Editing a minibinder against a bacterial HTH cro/C1-type domain-containing protein

The target was a bacterial HTH cro/C1-type domain-containing protein, with this sequence: MKSLPNIHPGEVLLEEFIVPLGISQNALARATGVPPRRINEIVLGKRSVTADTAVRLAAALGTSERFWLGLQADYDLEEAHRALGPAVDRIARIAA

The starting design was an 89-residue minibinder: DDLDAEVDAVDELLAELIASDDEAERRLAFTVFQVGIRYFAARYDGASPETQAKIQEFVKEALRARRIYKETGGRTTAEELYRYVFGDR

Modelled complex:
């Protein structure tokens, strides 16, 4: 059985912004003022979008800042759930 | 101009386009996804948490559609594309 894929924000950045805009990763790095390796690693799903990067991407691409952070948080939560599986259900609520 | 209603309307349009027997309508879905993503991404911070969750799902739908279309060279059936994009909807 295959679950639906977990979509890293880097894939969104590549497929829905970089490619349709017809720009290079190097051009985006220059526009945002970050090293090209950071853009490349995000696109490959090897690096998280941090708040610093989210602010820079929002400015360069005309998005809101929380759009990128929301995508990253959703990705990270899904990865955590996949790794924990049913173990999360065994965590007891701390009594108030 | 409720953003939540706009997300629902665009998502419904995409469900119809993805399910179409007409390949041109299925290809149009990718354009609708791209335009929608940029529109919603710009307005995301002002949206309620519920609407933000819908926007995130919309983005995932777009990327699932693109993945399966690439993997099959565009040869997937409308039914398979719909199921892969929207899940058990």
């Amino acid at each position: 059985m295959k679950s639906l894929p977990n979509i890293h924000p880097g894939e969104v950045l590549l497929e829905e912004f970089i490619v349709p805009l017809g720009i290079s990763q190097n051009a985006l790095a220059r526009a945002t003022g970050v090293p090209p390796r950071r853009i490349n690693e995000i696109v490959l799903g090897k690096r998280s979008v941090t708040a610093d990067t989210a602010v820079r991407l929002a400015a360069a691409l005309g998005t809101s800042e929380r759009f990128w952070l929301g995508l990253q948080a959703d990705y990270d939560l899904e990865e955590a759930h996949r790794a924990l599986g049913p173990a999360v259900d065994r965590i007891a609520r701390i009594a108030a | 101009d409720d953003l939540d209603a706009e997300v629902d309307a665009v998502d419904e349009l995409l469900a119809e386009l993805i399910a179409s027997d007409d390949e041109a309508e299925r290809r149009l879905a990718f354009t609708v996804f791209q335009v929608g993503i940029r529109y919603f991404a710009a307005r995301y911070d002002g949206a309620s948490p519920e609407t933000q969750a819908k926007i995130q799902e919309f983005v995932k739908e777009a990327l699932r559609a693109r993945r399966i279309y690439k993997e099959t060279g565009g040869r997937t059936t409308a039914e398979e594309l719909y199921r892969y994009v929207f899940g058990d909807r």

Nothing was measured experimentally; the structures and binding effects are all computational predictions.

The first variant, Lys70→Asn in the binder's third helix, left predicted binding about the same. The lysine had formed a salt bridge with target Glu15, whereas the shorter, neutral asparagine made no lasting contact. That charge pair apparently contributed little, as is common for salt bridges exposed to water. The starting sequence remained the working design.

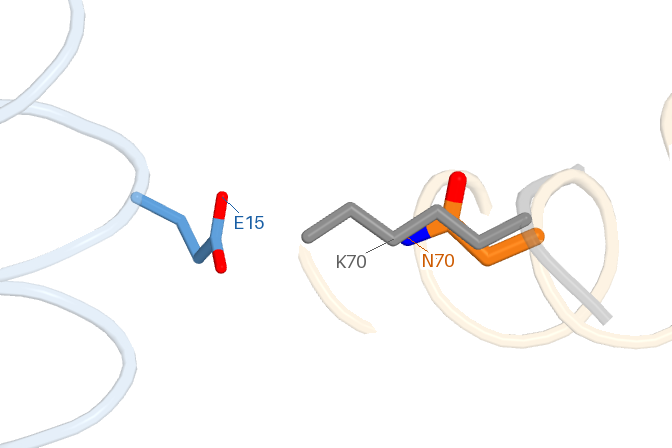
Lys70→Asn beside target Glu15, with the old side chain in gray, the new one in orange and the target residue in blue. Throughout, dashed lines are the polar contacts of just the one model drawn; only those that persist from model to model count as bonds in the text.

Gln34→Leu/Lys60→His/Ala62→Ile/Arg67→Lys was predicted to impair binding. In the third helix, binder position 60 lost its salt bridge to target Asp74, and position 67 lost its bridge to target Glu11 and most of its contact with Pro5. The new hydrophobic side chains added little: Leu34 lay against target Pro20 and Ile62 grazed target Glu16, just like their predecessors. The lost charge pairs may have mattered, but no single edit could be blamed, and none was kept.

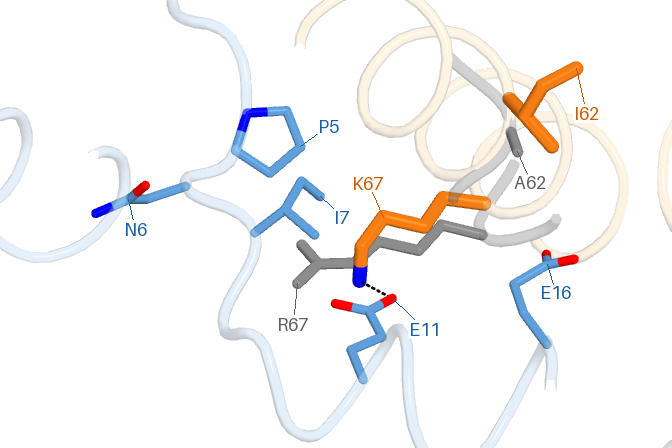
Arg67→Lys and Ala62→Ile, with target Pro5, Asn6, Ile7, Glu11 and Glu16.

Gln56→Arg, in the third helix, was predicted to improve binding. Glutamine had rested against target Gly70 and Asp74. Arginine kept both contacts, reached target Leu71 and formed a salt bridge with Asp74. Its long hydrocarbon stem and positive tip probably suited this spot, where a leucine sits beside an acid. Hydrogen bonds from the binder's second helix to target Ser64 also rearranged. This variant became the working design.

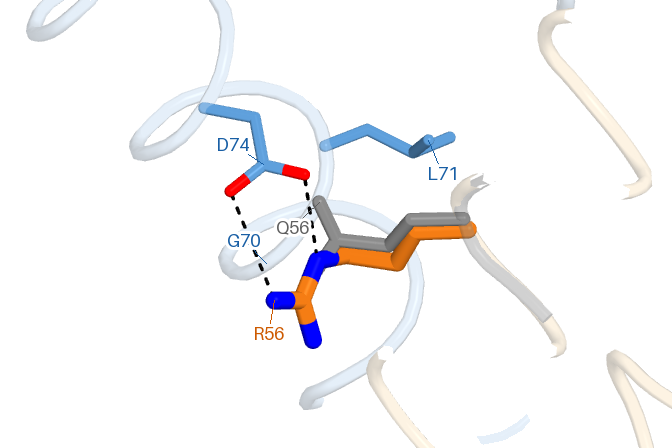
Gln56→Arg, with target Gly70, Leu71 and Asp74.

With Arg38→Gln/Thr76→Leu/Tyr84→Arg/Gly87→Pro, expected affinity was essentially unchanged. In the second helix, position 38 exchanged contact with target Leu21 for contact with Phe17 and a hydrogen bond to the Glu16 backbone. In the fourth, Arg84 gave up the tyrosine's packing against target Met1 and Pro5. Of the binder's two loop edits, Pro87 reached Met1 and Leu76 stayed off the interface. Gains and losses may have cancelled, or all been small, and the edits were not retained.

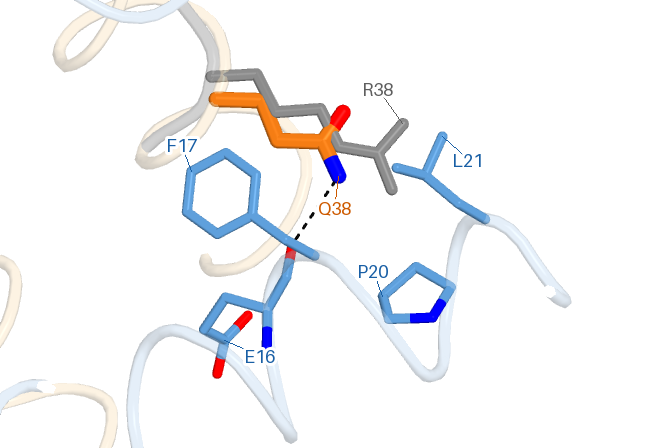
Arg38→Gln, with target Glu16, Phe17, Pro20 and Leu21.

The variant Ile37→Ser/Tyr44→Asn/Ile68→Leu/Tyr84→Glu was less likely to bind, by the model. In the second helix, Ile37 had covered target Glu16 and Phe17, but serine only brushed Glu16. Asn44 still met target Phe67 but lost the contact with target Arg66 and the backbone hydrogen bond to Ser64. Glu84 left target Met1 and Pro5, while position 68 had no stable contact either way. Putting small polar groups near the two target phenylalanines was a plausible cause, though it was not isolated. The working design stood.

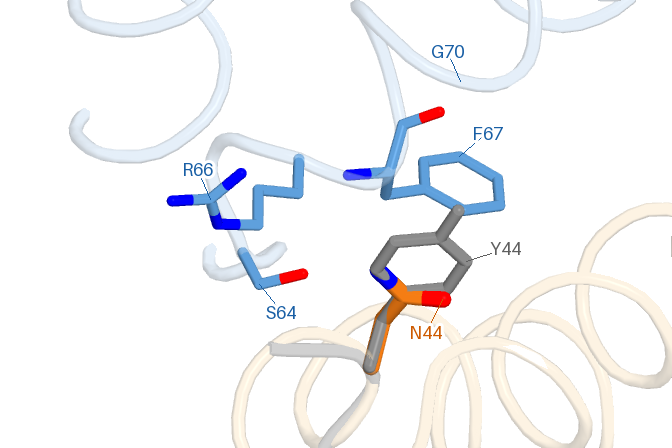
Tyr44→Asn, with target Ser64, Arg66, Phe67 and Gly70.

Tyr84→Phe, in the fourth helix, made no appreciable difference to predicted binding. Without its hydroxyl, the ring still lay on target Pro5 but no longer on Met1. Neither the hydroxyl nor the Met1 contact seemed important, and tyrosine stayed.

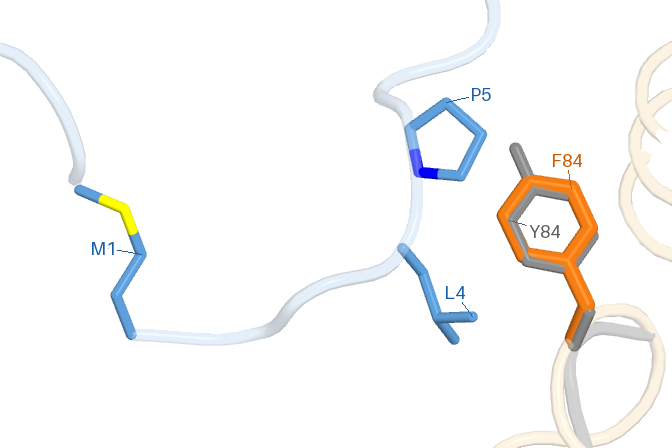
Tyr84→Phe, with target Met1, Leu4 and Pro5.

Asp45→Ile, in the second helix, was predicted to destabilize the complex. Aspartate had formed a salt bridge with target Arg66 and hydrogen bonds to the backbone of target Glu65 and Arg66, despite the nearby negative charge of Glu65. Isoleucine merely leaned on Arg66, and backbone hydrogen bonds from binder positions 41, 42, 44 and 45 to target Ser64 were lost. A small carboxylate suits the free backbone amides at the start of a helix, so the aspartate probably anchored this network in a way a hydrocarbon could not. It was retained.

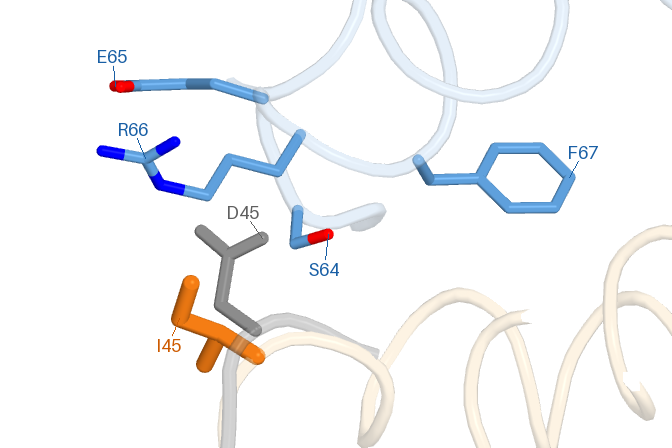
Asp45→Ile, with target Ser64, Glu65, Arg66 and Phe67.

For Gln34→Lys/Ile55→Met/Lys60→Gly/Arg64→Leu, predicted binding was far weaker. Gly60 lost the salt bridge to target Asp74 and scarcely reached Ile7, and Leu64 kept target Leu4 but lost Pro5. Lys34 still met target Pro20, while Met55 lost a marginal touch on target Phe67. Some hydrogen bonds around target Ser64 shifted or disappeared too. Glycine may also have loosened the third helix, since it favors flexible backbones, but its share of the effect was unknown. The variant was set aside.

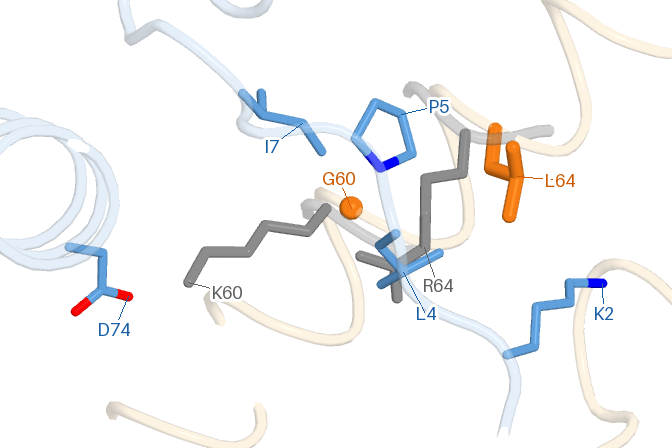
Arg64→Leu and Lys60→Gly, with target Lys2, Leu4, Pro5, Ile7 and Asp74.

Leu63→Met, in the third helix, was about as likely to bind as the working design, by the model. Both side chains fitted against target Ile7, Glu11, Val12, Glu15 and Glu16. A flexible hydrophobic residue of similar size seemed to fill the patch equally well, and leucine remained.

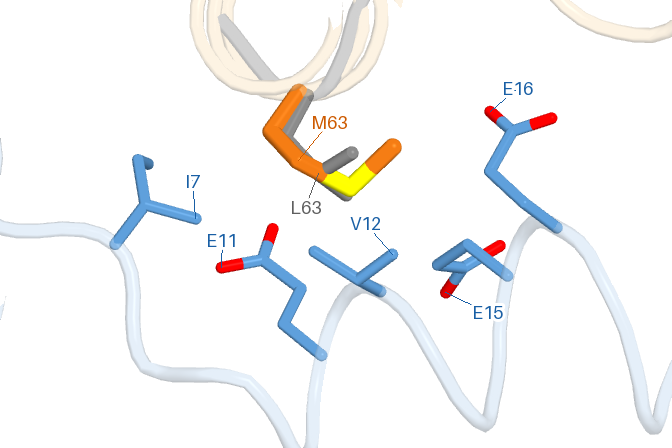
Leu63→Met, with target Ile7, Glu11, Val12, Glu15 and Glu16.

One turn along the binder helix, Arg66→Asn was also neutral for predicted binding. Arginine had lain against target Glu15 and paired with the charge of Glu16; asparagine instead hydrogen-bonded to Glu15. The new bond may have compensated, or the salt bridge may have been worth little. The edit was not carried forward.

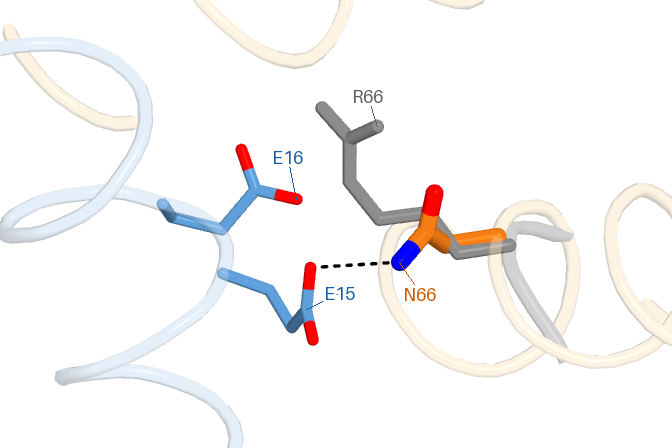
Binder Arg66→Asn, with target Glu15 and Glu16.

Tyr84→Trp left expected affinity about where it was. The larger ring kept target Pro5 and touched Lys2 in place of Met1, which binder Arg83 picked up. Extra aromatic surface near the target's N-terminus appeared to offer no advantage, so the working design was unchanged.

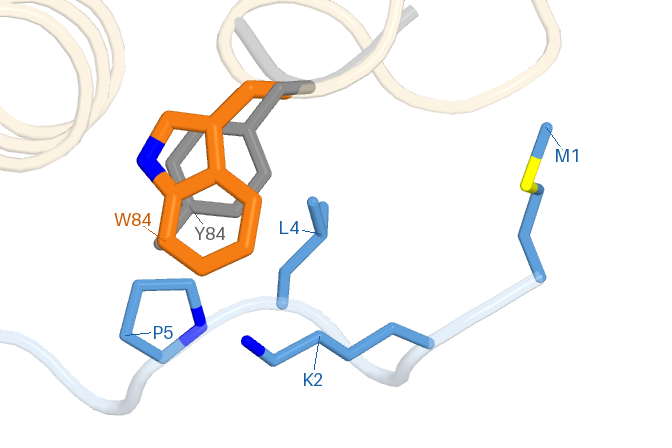
Tyr84→Trp, with target Met1, Lys2, Leu4 and Pro5.

Leu63→Thr was predicted neither to stabilize nor to destabilize the complex appreciably. The smaller threonine kept target Ile7 and Glu11, lost Val12 and Glu15, and used its hydroxyl to hydrogen-bond with Glu16. Binder Val59 also lost contact with target Leu71. The polar bond perhaps offset the reduced packing, and leucine again stayed.

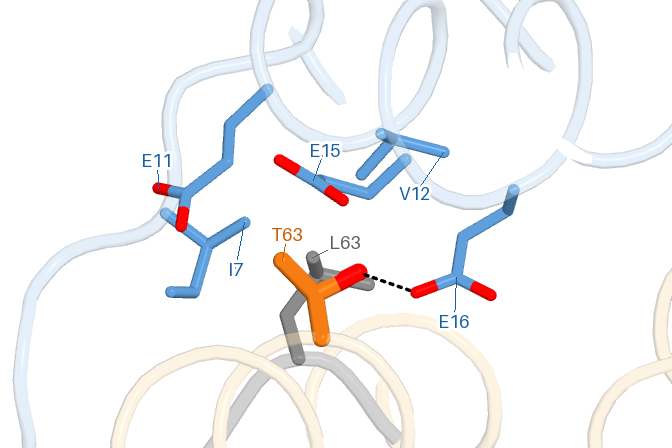
Leu63→Thr, with target Ile7, Glu11, Val12, Glu15 and Glu16.

Arg38→Phe/Ala42→Thr/Lys60→Asn/Leu63→Phe was expected to reduce affinity. Position 38 moved from target Leu21 to Phe17, and Phe63 touched the same residues as leucine had. Asn60 lost the salt bridge to target Asp74 and only skimmed Ile7. Thr42 sat loosely by the target loop from Gly62 to Ser64, and backbone hydrogen bonds from binder positions 41, 42, 44 and 45 to Ser64 disappeared, although the Asp45 side chain gained one. Disturbing that network was a possible cause, echoing Asp45→Ile, but the edits could not be separated. The variant was dropped.

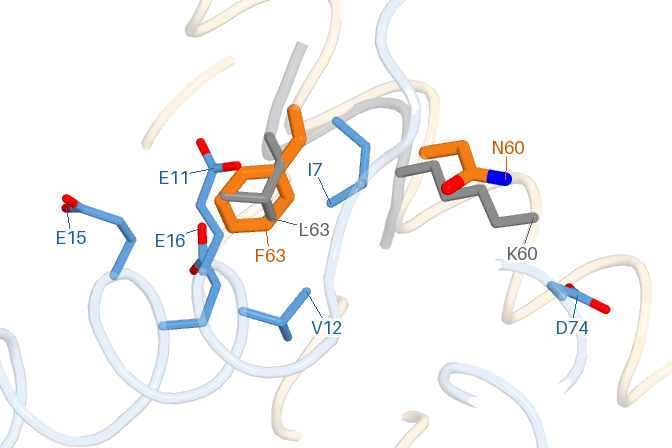
Leu63→Phe and Lys60→Asn, with target Ile7, Glu11, Val12, Glu15, Glu16 and Asp74.

With Ala42→His, in the second helix, predicted binding held steady. Histidine preserved the backbone hydrogen bond to target Ser64 and added a side-chain bond to the backbone of target Gly62. That bond may only have repaid the cost of taking a polar group out of water. The edit was not adopted.

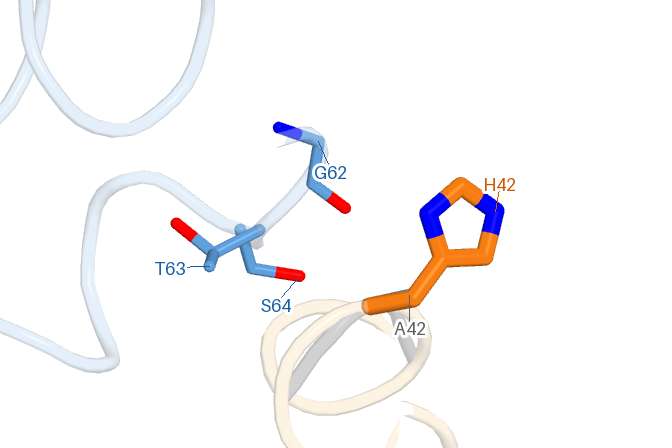
Ala42→His, with target Gly62, Thr63 and Ser64.

Ala42→Met likewise had little effect on expected affinity. The backbone bond to target Ser64 persisted, and the longer side chain found no new partner. This position seemed able to accept larger residues when its backbone interaction survived. Alanine stayed in the working design.

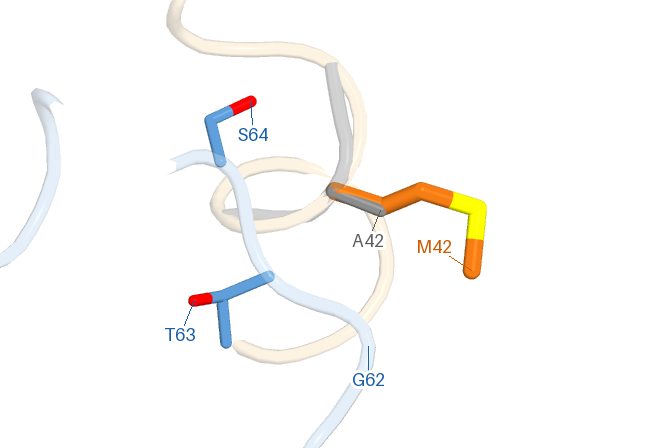
Ala42→Met, with target Gly62, Thr63 and Ser64.

Gln34→Thr/Lys60→Asn/Leu63→Ile/Leu81→Phe was expected to enhance affinity. In the second helix, Thr34 kept target Pro20 and added a hydrogen bond to Glu16. Ile63 released Glu16 but held target Ile7, Glu11, Val12 and Glu15. Asn60 stayed against target Ile7 without the Asp74 salt bridge, and Phe81, in the fourth helix, made no persistent target contact. Elsewhere, binder Arg66 settled against Glu16 and binder Arg67 gained hydrogen bonds to the backbone of target Pro5 and Asn6, while binder Arg64 and Tyr84 left Pro5.

The new hydrogen bonds may explain the gain, though no single edit could take the credit. Asn60 had now appeared in variants with opposite outcomes, so losing the lysine's salt bridge did not by itself decide the result. All four edits entered the working design.

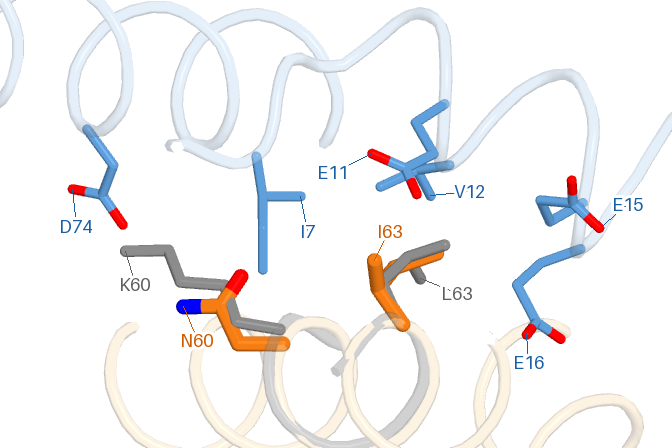
Leu63→Ile and Lys60→Asn, with target Ile7, Glu11, Val12, Glu15, Glu16 and Asp74.

The best design overall thus carried Gln34→Thr/Gln56→Arg/Lys60→Asn/Leu63→Ile/Leu81→Phe. Its predicted binding was stronger than that of the starting design, and its interface was modelled with confidence. Its sequence was: DDLDAEVDAVDELLAELIASDDEAERRLAFTVFTVGIRYFAARYDGASPETQAKIREFVNEAIRARRIYKETGGRTTAEEFYRYVFGDR

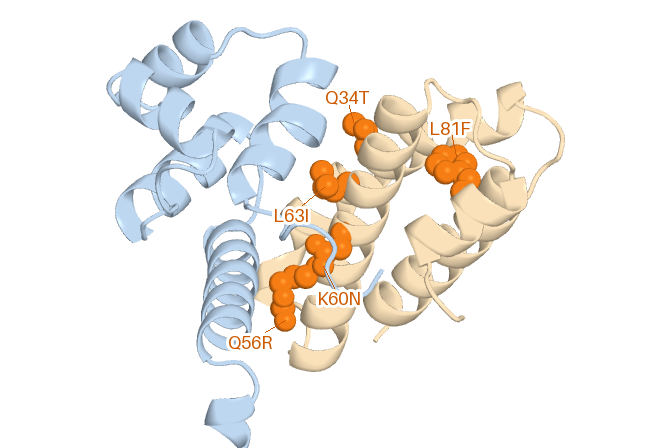
The whole final complex, with the target in pale blue, the binder in pale orange and side chains that differ from the start as orange spheres.

Taken together, the predictions favored a binder that engaged this target through its second and third helices. On the second, they favored aspartate at 45, facing the start of the target helix at Glu65 and Arg66, with the neighboring binder backbone bonded to target Ser64. Ile37, Ala41 and Tyr44 supplied nonpolar and aromatic cover for target Phe17 and Phe67, although none was tested alone. On the third, the clearest preference was for a long, positive arginine at 56, spanning target Leu71 and Asp74. The unedited Val59 met target Val12, Phe67 and Leu71, and position 63 accepted leucine, methionine or threonine. Isoleucine there and a hydrogen-bonding threonine at 34 were favored as part of a group, with binder Arg67 holding target Glu11 and the backbone of Pro5 and Asn6.

Binder positions 42, 66, 70 and 84 tolerated the single edits tried without benefiting. The predictions argued against a hydrophobic replacement for Asp45 and, less certainly because the edits came in groups, against small polar residues at 37 and 44, glycine at 60, and changes that loosened the backbone's hold on target Ser64.